The target is L-threonylcarbamoyladenylate synthase from Bacteroidota.

Target sequence: MQNEINDCLKVLKTGGVILFPTDTIWGLGCDATDQNAVNKVFDLKKRDKQKPLVILLYDENRLFDYVKDVPDVAFDLIELSDAPLTIIYSNAKNLAAEVIADDGSVAIRICKSDACSEVLKRFRKPIVATSANFSNKKAPADFNDISPDLIEKVDFVYNSEYYNTNKKPSQIIKINNDSTFKIIRS

Starting binder sequence: MNLLEILEKVAEMSPDDFREYLALFELDMIEMLRERDWDDEDRQRIIKEFKVFMRLVRQAHRSYMEERQ

Every structure described here, and every gain, loss or tie in binding, is computed rather than measured.

## Step 1: Position 8

Mutant E8W has diminished predicted binding to the target. In helix 1 of the binder, Glu8 rests against target Ile183 and hydrogen-bonds to target Ser186. Tryptophan keeps the Ile183 contact but gives up the hydrogen bond, suggesting that a polar partner for Ser186 is worth more than extra hydrophobic surface. The starting design remains the running best.

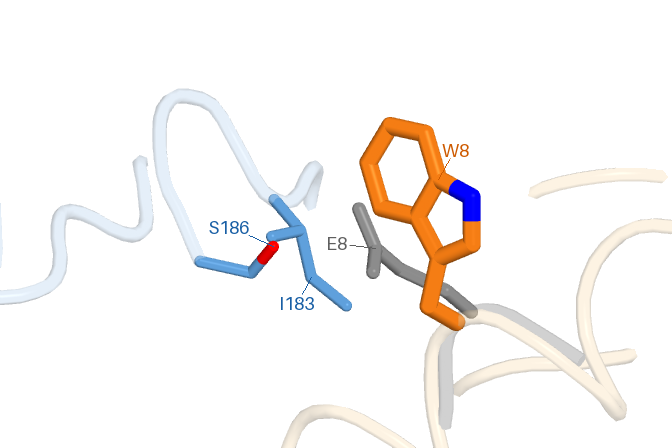
E8W beside target Ile183 and Ser186, with the old side chain in gray, the new one in orange and target residues in blue. Only one of the repeated predictions is pictured each time, with dashes for its possible hydrogen bonds; the text follows the consensus of the predictions, so the two can differ.

## Step 2: Position 63

For the binder carrying S63T, predicted association with the target is disfavored relative to the running best. Binder Ser63, in helix 3, touches target Thr180 and hydrogen-bonds to the backbone of target Phe181. Threonine retains only the Thr180 contact, and the salt bridge from binder Glu67 to target Lys182 also disappears. The added methyl group may turn the hydroxyl away from its partner. Ser63 stays.

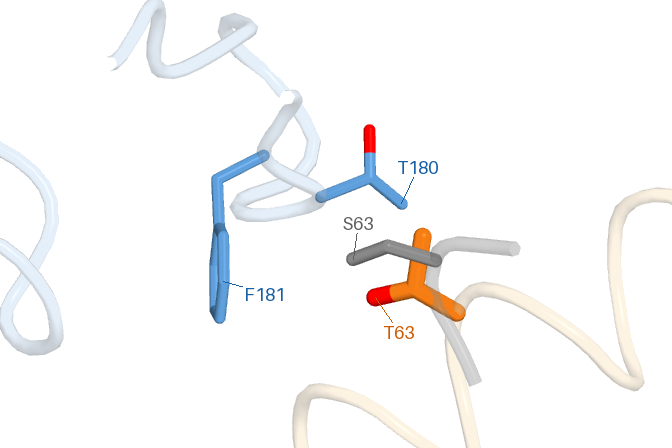
S63T with target Thr180 and Phe181.

## Step 3: Positions 52, 56 and 67

Under V52E+L56S+E67Y, binding is predicted to be far worse. In the running best, binder Val52 and Leu56 cover target Asp76 and Leu80, with Leu56 also reaching target Leu77, while binder Glu67 pairs with target Lys182. The variant cannot be placed reliably, so its contacts are unknown. Polar replacements on a hydrophobic patch, an acid near Asp76 and removal of the salt bridge could all contribute. The set is dropped.

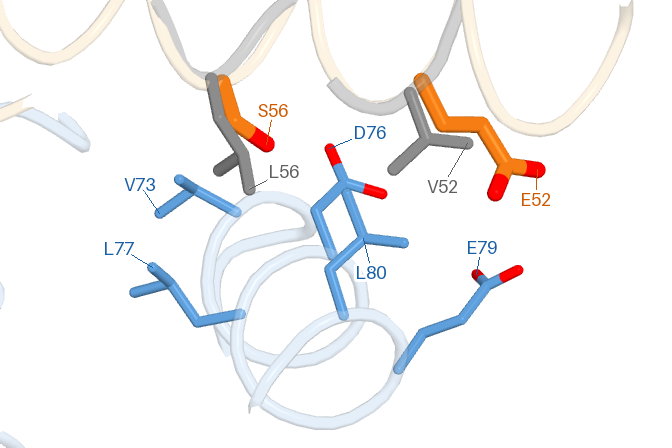
L56S and V52E, overlaid on the earlier pose, with target Val73, Asp76, Leu77, Glu79 and Leu80.

## Step 4: Position 7

Mutant L7W shows greatly diminished binding in the prediction. Binder Leu7, in helix 1, lies against target Phe181, whereas the tryptophan variant has no dependable bound arrangement. Both side chains are hydrophobic, so size or shape is the likelier problem: the indole may crowd the target or the binder's own helices. Leu7 is retained.

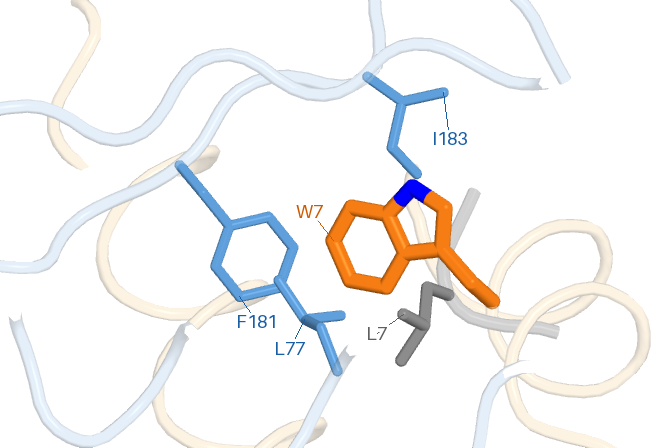
L7W, overlaid on the earlier pose, with target Leu77, Phe181 and Ile183.

## Step 5: Positions 63, 66 and 67

For the binder carrying S63T+E66D+E67M, computed association is less favorable than for the running best. Binder Thr63 again touches target Thr180 without bonding to the Phe181 backbone. Binder Glu66 sits near the like charge of target Asp178, and the shorter Asp66 only grazes Thr180. Methionine at 67 forfeits the bridge to target Lys182. A new salt bridge from binder Lys48 to target Glu79 apparently cannot offset these losses, and none of the mutations is kept.

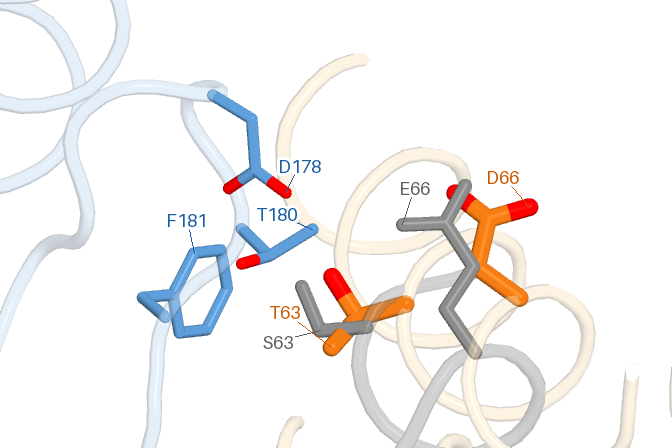
S63T and E66D with target Asp178, Thr180 and Phe181.

## Step 6: Positions 3, 4 and 55

Under L3Q+L4I+R55Y, modelled binding is much worse. Before mutation, binder Leu3 meets target Leu80, binder Leu4 nestles among target Gln171, Ile173, Ile183 and Ser186, and binder Arg55 forms a salt bridge with target Asp76. The variant's position is uncertain. Making position 3 polar and removing the charge at 55 are plausible costs, but they cannot be separated from the change of shape at 4. The running best stands.

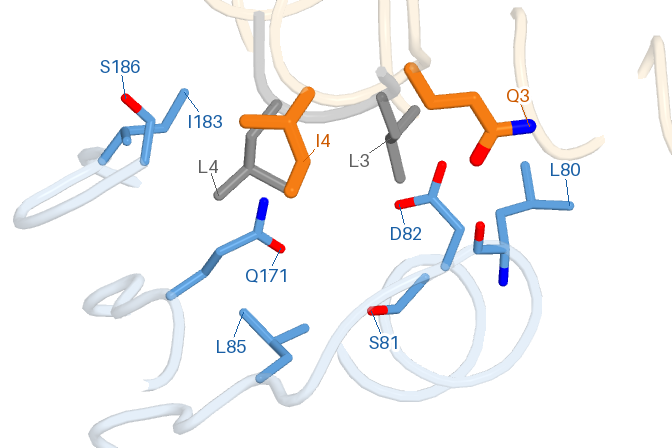
L4I and L3Q, overlaid on the earlier pose, with target residues including Leu80, Gln171 and Ile183.

## Step 7: Positions 4, 7 and 66

Mutant L4V+L7Y+E66A has sharply diminished predicted binding. It shortens binder Leu4 beside target Ile183, puts an aromatic ring where binder Leu7 meets target Phe181, and removes the acid near target Asp178. No trustworthy complex emerges. The result resembles L7W and fits a size limit at position 7, although this step does not isolate the tyrosine. The set is discarded.

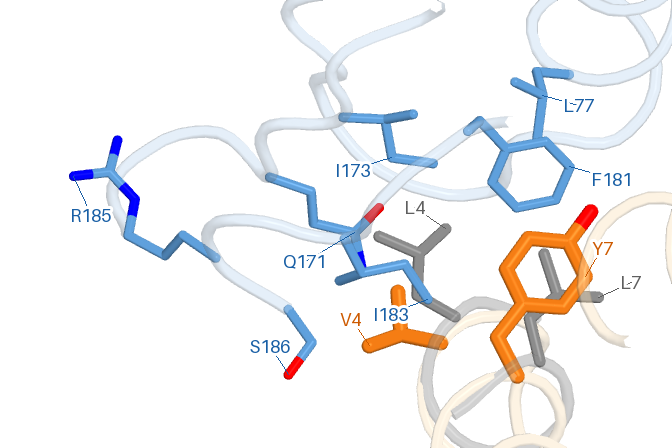
L4V and L7Y, overlaid on the earlier pose, with target residues including Leu77, Ile173, Phe181 and Ile183.

## Step 8: Positions 4, 59 and 63

For the binder carrying L4G+Q59H+S63N, predicted association is strongly disfavored relative to the running best. Glycine removes the side chain that reaches target Ile173 and Ile183, and it tends to loosen helices. The other mutations replace binder Gln59 and Ser63, which hydrogen-bond to the target backbone at Ser179 and Phe181 respectively. Without a reliable placement, the new contacts cannot be read. Nothing carries forward.

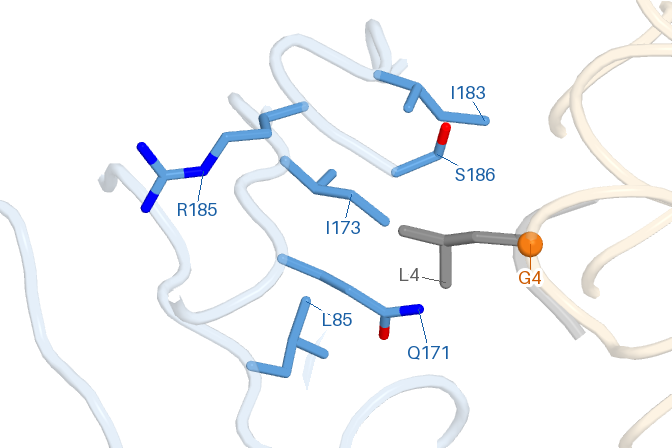
L4G, overlaid on the earlier pose, with target residues including Gln171, Ile173, Ile183 and Ser186.

## Step 9: Position 51

Under K51H, predicted binding is essentially unaffected. Neither lysine nor histidine at this position in binder helix 3 makes a lasting contact with the target, which probably explains the tolerance. The running best keeps Lys51.

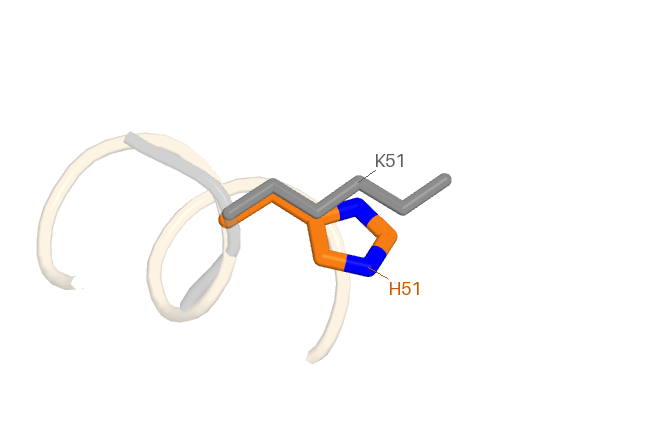
K51H, with no target residue near enough to be drawn.

## Step 10: Position 59

Mutant Q59L roughly preserves computed target binding. Binder Gln59 hydrogen-bonds to the backbone of target Ser179 and leans on target Phe181. Leucine cannot make that bond, but touches target Val73, Ser179 and Phe181. Meanwhile, binder Leu56 loses contact with target Leu80. The added hydrophobic contact seems to balance the losses, and Gln59 stays.

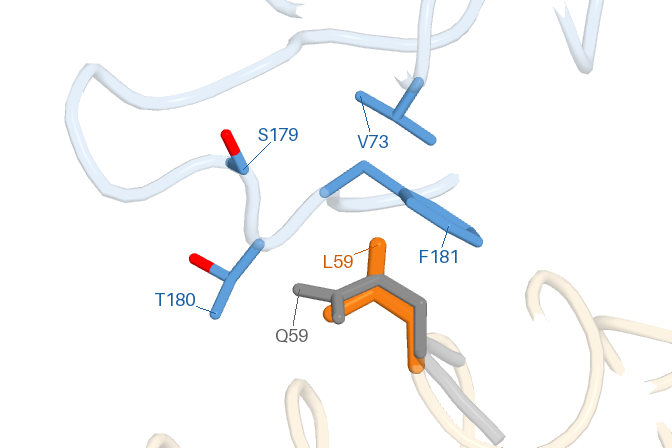
Q59L with target Val73, Ser179, Thr180 and Phe181.

## Step 11: Positions 49, 55, 66 and 67

For the binder carrying E49D+R55L+E66Y+E67M, modelled association is heavily disfavored. In the running best, binder Glu49 only brushes target Leu80 and binder Glu66 lies near target Asp178, while binder Arg55 and Glu67 form salt bridges with target Asp76 and Lys182. Removing those bridges is a plausible cause, though the variant is too uncertainly placed to confirm it. The mutations are not kept.

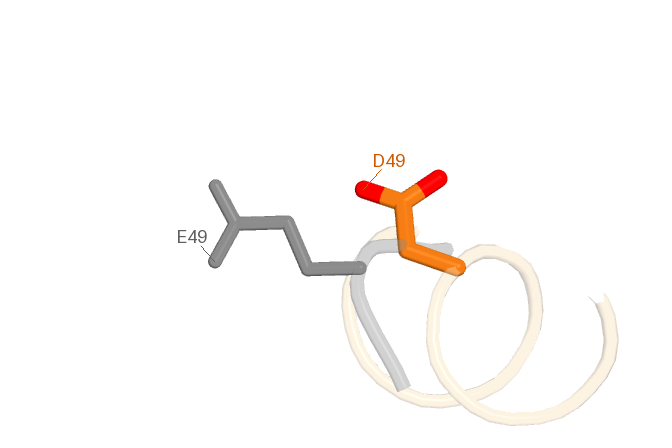
E49D, overlaid on the earlier pose, with no target residue near enough to be drawn.

## Step 12: Positions 8, 55 and 60

Under E8P+R55W+A60L, binding is expected to be far worse. The variant has no well-defined bound position, and each mutation has a possible cost. Proline removes the side chain that bonds to target Ser186 and may distort binder helix 1. Tryptophan cannot form the salt bridge to target Asp76, and leucine may be too large where binder Ala60 sits against target Phe181. The running best is unchanged.

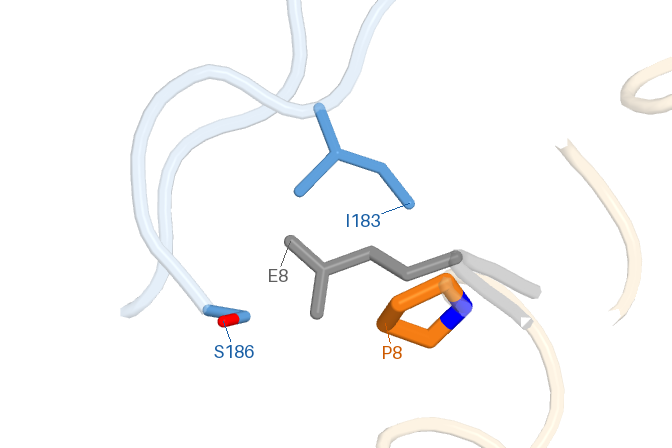
E8P, overlaid on the earlier pose, with target Ile183 and Ser186.

## Step 13: Positions 3, 48, 56 and 59

Mutant L3T+K48R+L56Y+Q59Y has greatly diminished predicted binding. Tyrosines replace binder Leu56 and Gln59, which face target Leu77 and Phe181, and may overfill that space. Threonine offers target Leu80 less hydrophobic surface than binder Leu3 does, while K48R conserves the charge near target Glu79. These readings are tentative because the variant cannot be positioned with confidence. The starting design is still the running best.

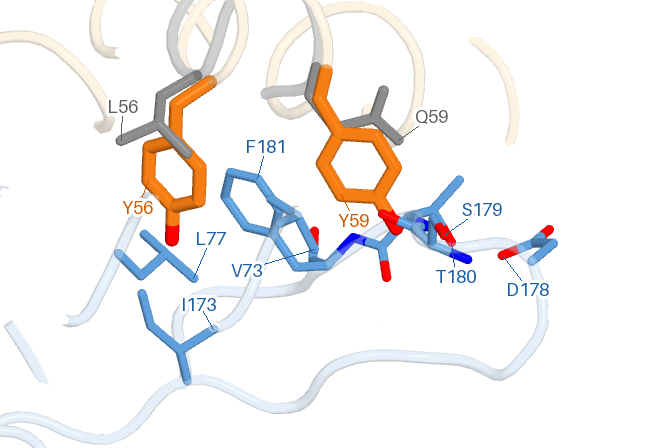
L56Y and Q59Y, overlaid on the earlier pose, with target residues including Val73, Leu77, Ser179 and Phe181.

## Step 14: Positions 18, 62 and 66

For the binder carrying F18R+R62I+E66R, predicted association is favored over the running best. Where binder Glu66 faces a like charge, Arg66 forms a salt bridge with target Asp178 and lies against target Thr180. Binder Ile62 gains a glancing contact with Thr180, and position 18, in helix 2, has no steady target contact before or after.

Elsewhere, binder Asn2 gains a hydrogen bond to target Gln171, binder Lys48 pairs with target Glu79, and binder Ser63 settles against target Phe181. Binder Leu4 and Leu7 lose touch with target Ile173 and Phe181 respectively. The charge reversal at 66 is the most direct explanation, but it is not tested alone. All three mutations carry forward.

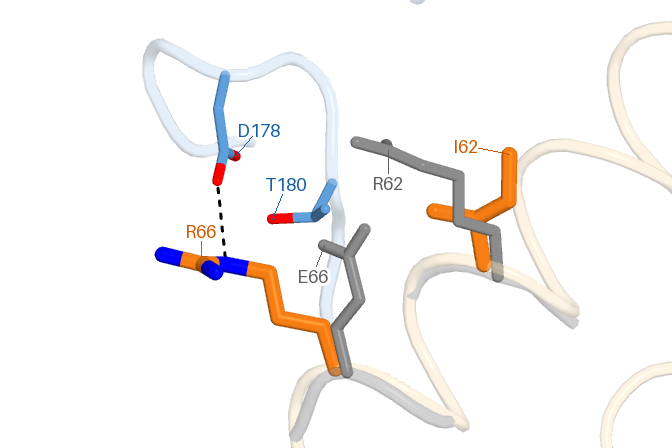
E66R and R62I with target Asp178 and Thr180.

## Step 15: Position 15

Under P15D, computed binding is better. Neither proline nor aspartate at this site in binder helix 2 holds a contact with the target, so the interface does not explain the gain. Aspartate often stabilizes the start of a helix and could pair with binder Arg18, but that is conjecture. P15D joins the running best.

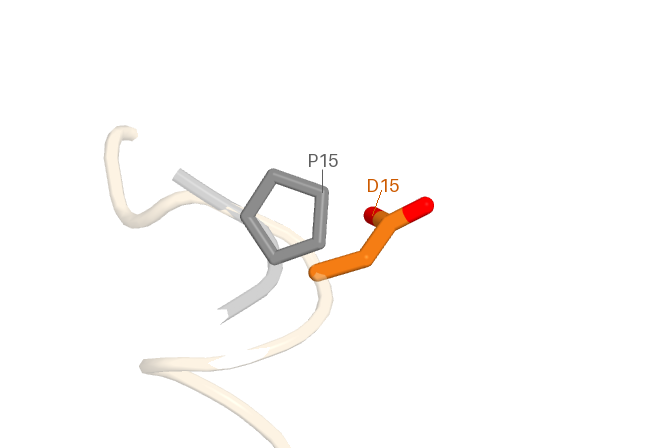
P15D, with no target residue near enough to be drawn.

## Step 16: Positions 49, 60 and 67

Mutant E49K+A60R+E67D shows sharply diminished predicted binding. Binder position 49 trades contact with target Leu80 for a hydrogen bond to the backbone of target Glu79. Binder Arg60 keeps alanine's contact with target Phe181 and adds a bond to its backbone, while the shorter Asp67 loses the bridge to target Lys182.

Binder Leu7 and Leu56 gain contact with target Phe181, and binder Lys48 with target Glu79. However, binder Asn2 releases target Gln171, and binder Leu4 leaves target Ile183 and Ser186. The bulky Arg60 may be levering helix 1 away, although its effect is not isolated. The set is rejected despite its new hydrogen bonds.

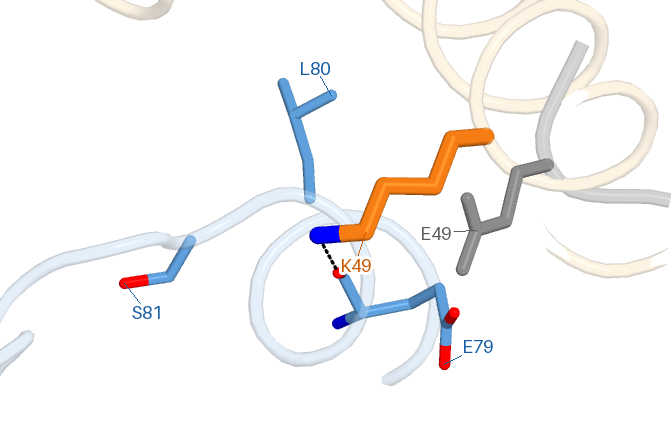
E49K with target Glu79, Leu80 and Ser81.

## Step 17: Positions 2, 4, 38 and 49

For the binder carrying N2T+L4V+W38L+E49R, modelled association is favored over the running best. Binder Thr2, in a loop, preserves the hydrogen bond to target Gln171. Binder Val4 keeps leucine's contacts with target Gln171, Ile183 and Ser186 and regains Ile173. Binder Arg49 lies against target Leu80 as glutamate does, and its charge may suit the acidic surroundings better. Binder loop position 38 has no lasting target contact in either form.

No single mutation can take the credit, but valine is evidently tolerated at 4 here, which suggests that the loss in step 7 comes from its companions. All four mutations are kept.

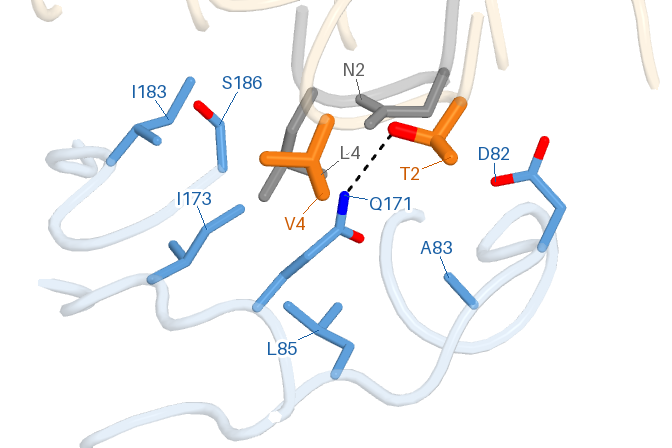
L4V and N2T with target residues including Gln171, Ile173, Ile183 and Ser186.

## The overall best and what the target wants

The overall best carries N2T+L4V+P15D+F18R+W38L+E49R+R62I+E66R. It is predicted to bind far better than the starting design, with a confidently modelled interface.

Final binder sequence: MTLVEILEKVAEMSDDDRREYLALFELDMIEMLRERDLDDEDRQRIIKRFKVFMRLVRQAHISYMRERQ

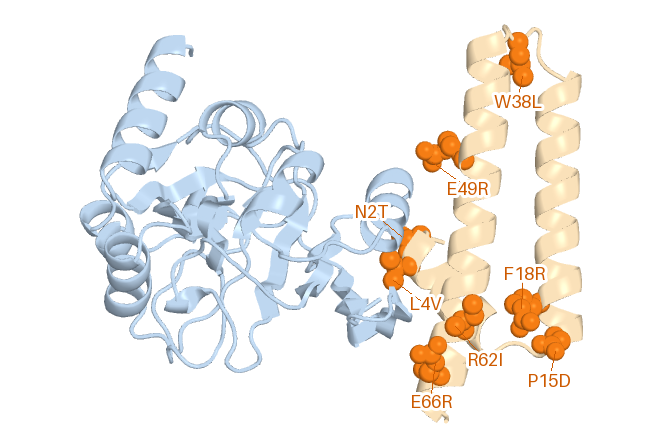
The whole final complex, with the target in pale blue, the binder in pale orange and side chains that differ from the start as orange spheres.

The predictions favor compact aliphatic side chains on the target's hydrophobic surfaces. Binder Leu3, Val52 and Leu56 cover the target helix around Leu77 and Leu80, binder Val4 fits by target Ile173 and Ile183, and the small binder Ala60 sits against target Phe181.

Around these, the predictions favor complementary charges: binder Lys48, Arg55 and Arg66 opposite target Glu79, Asp76 and Asp178, and binder Glu67 with enough length to reach target Lys182. They also favor hydrogen bonds from binder Glu8 to target Ser186 and from binder Ser63 to the target Phe181 backbone. Binder position 2 can bond to target Gln171 as asparagine or threonine, and position 59 accepts glutamine or leucine.

On the same computed evidence, avoid tryptophan at binder positions 7 and 8 and threonine at 63. Less certainly, since they appear only in combinations, avoid bulky residues at 56 and 60, polar replacements at 3, 52 and 56, glycine or proline in helix 1, and loss of the salt bridges at 55 and 67.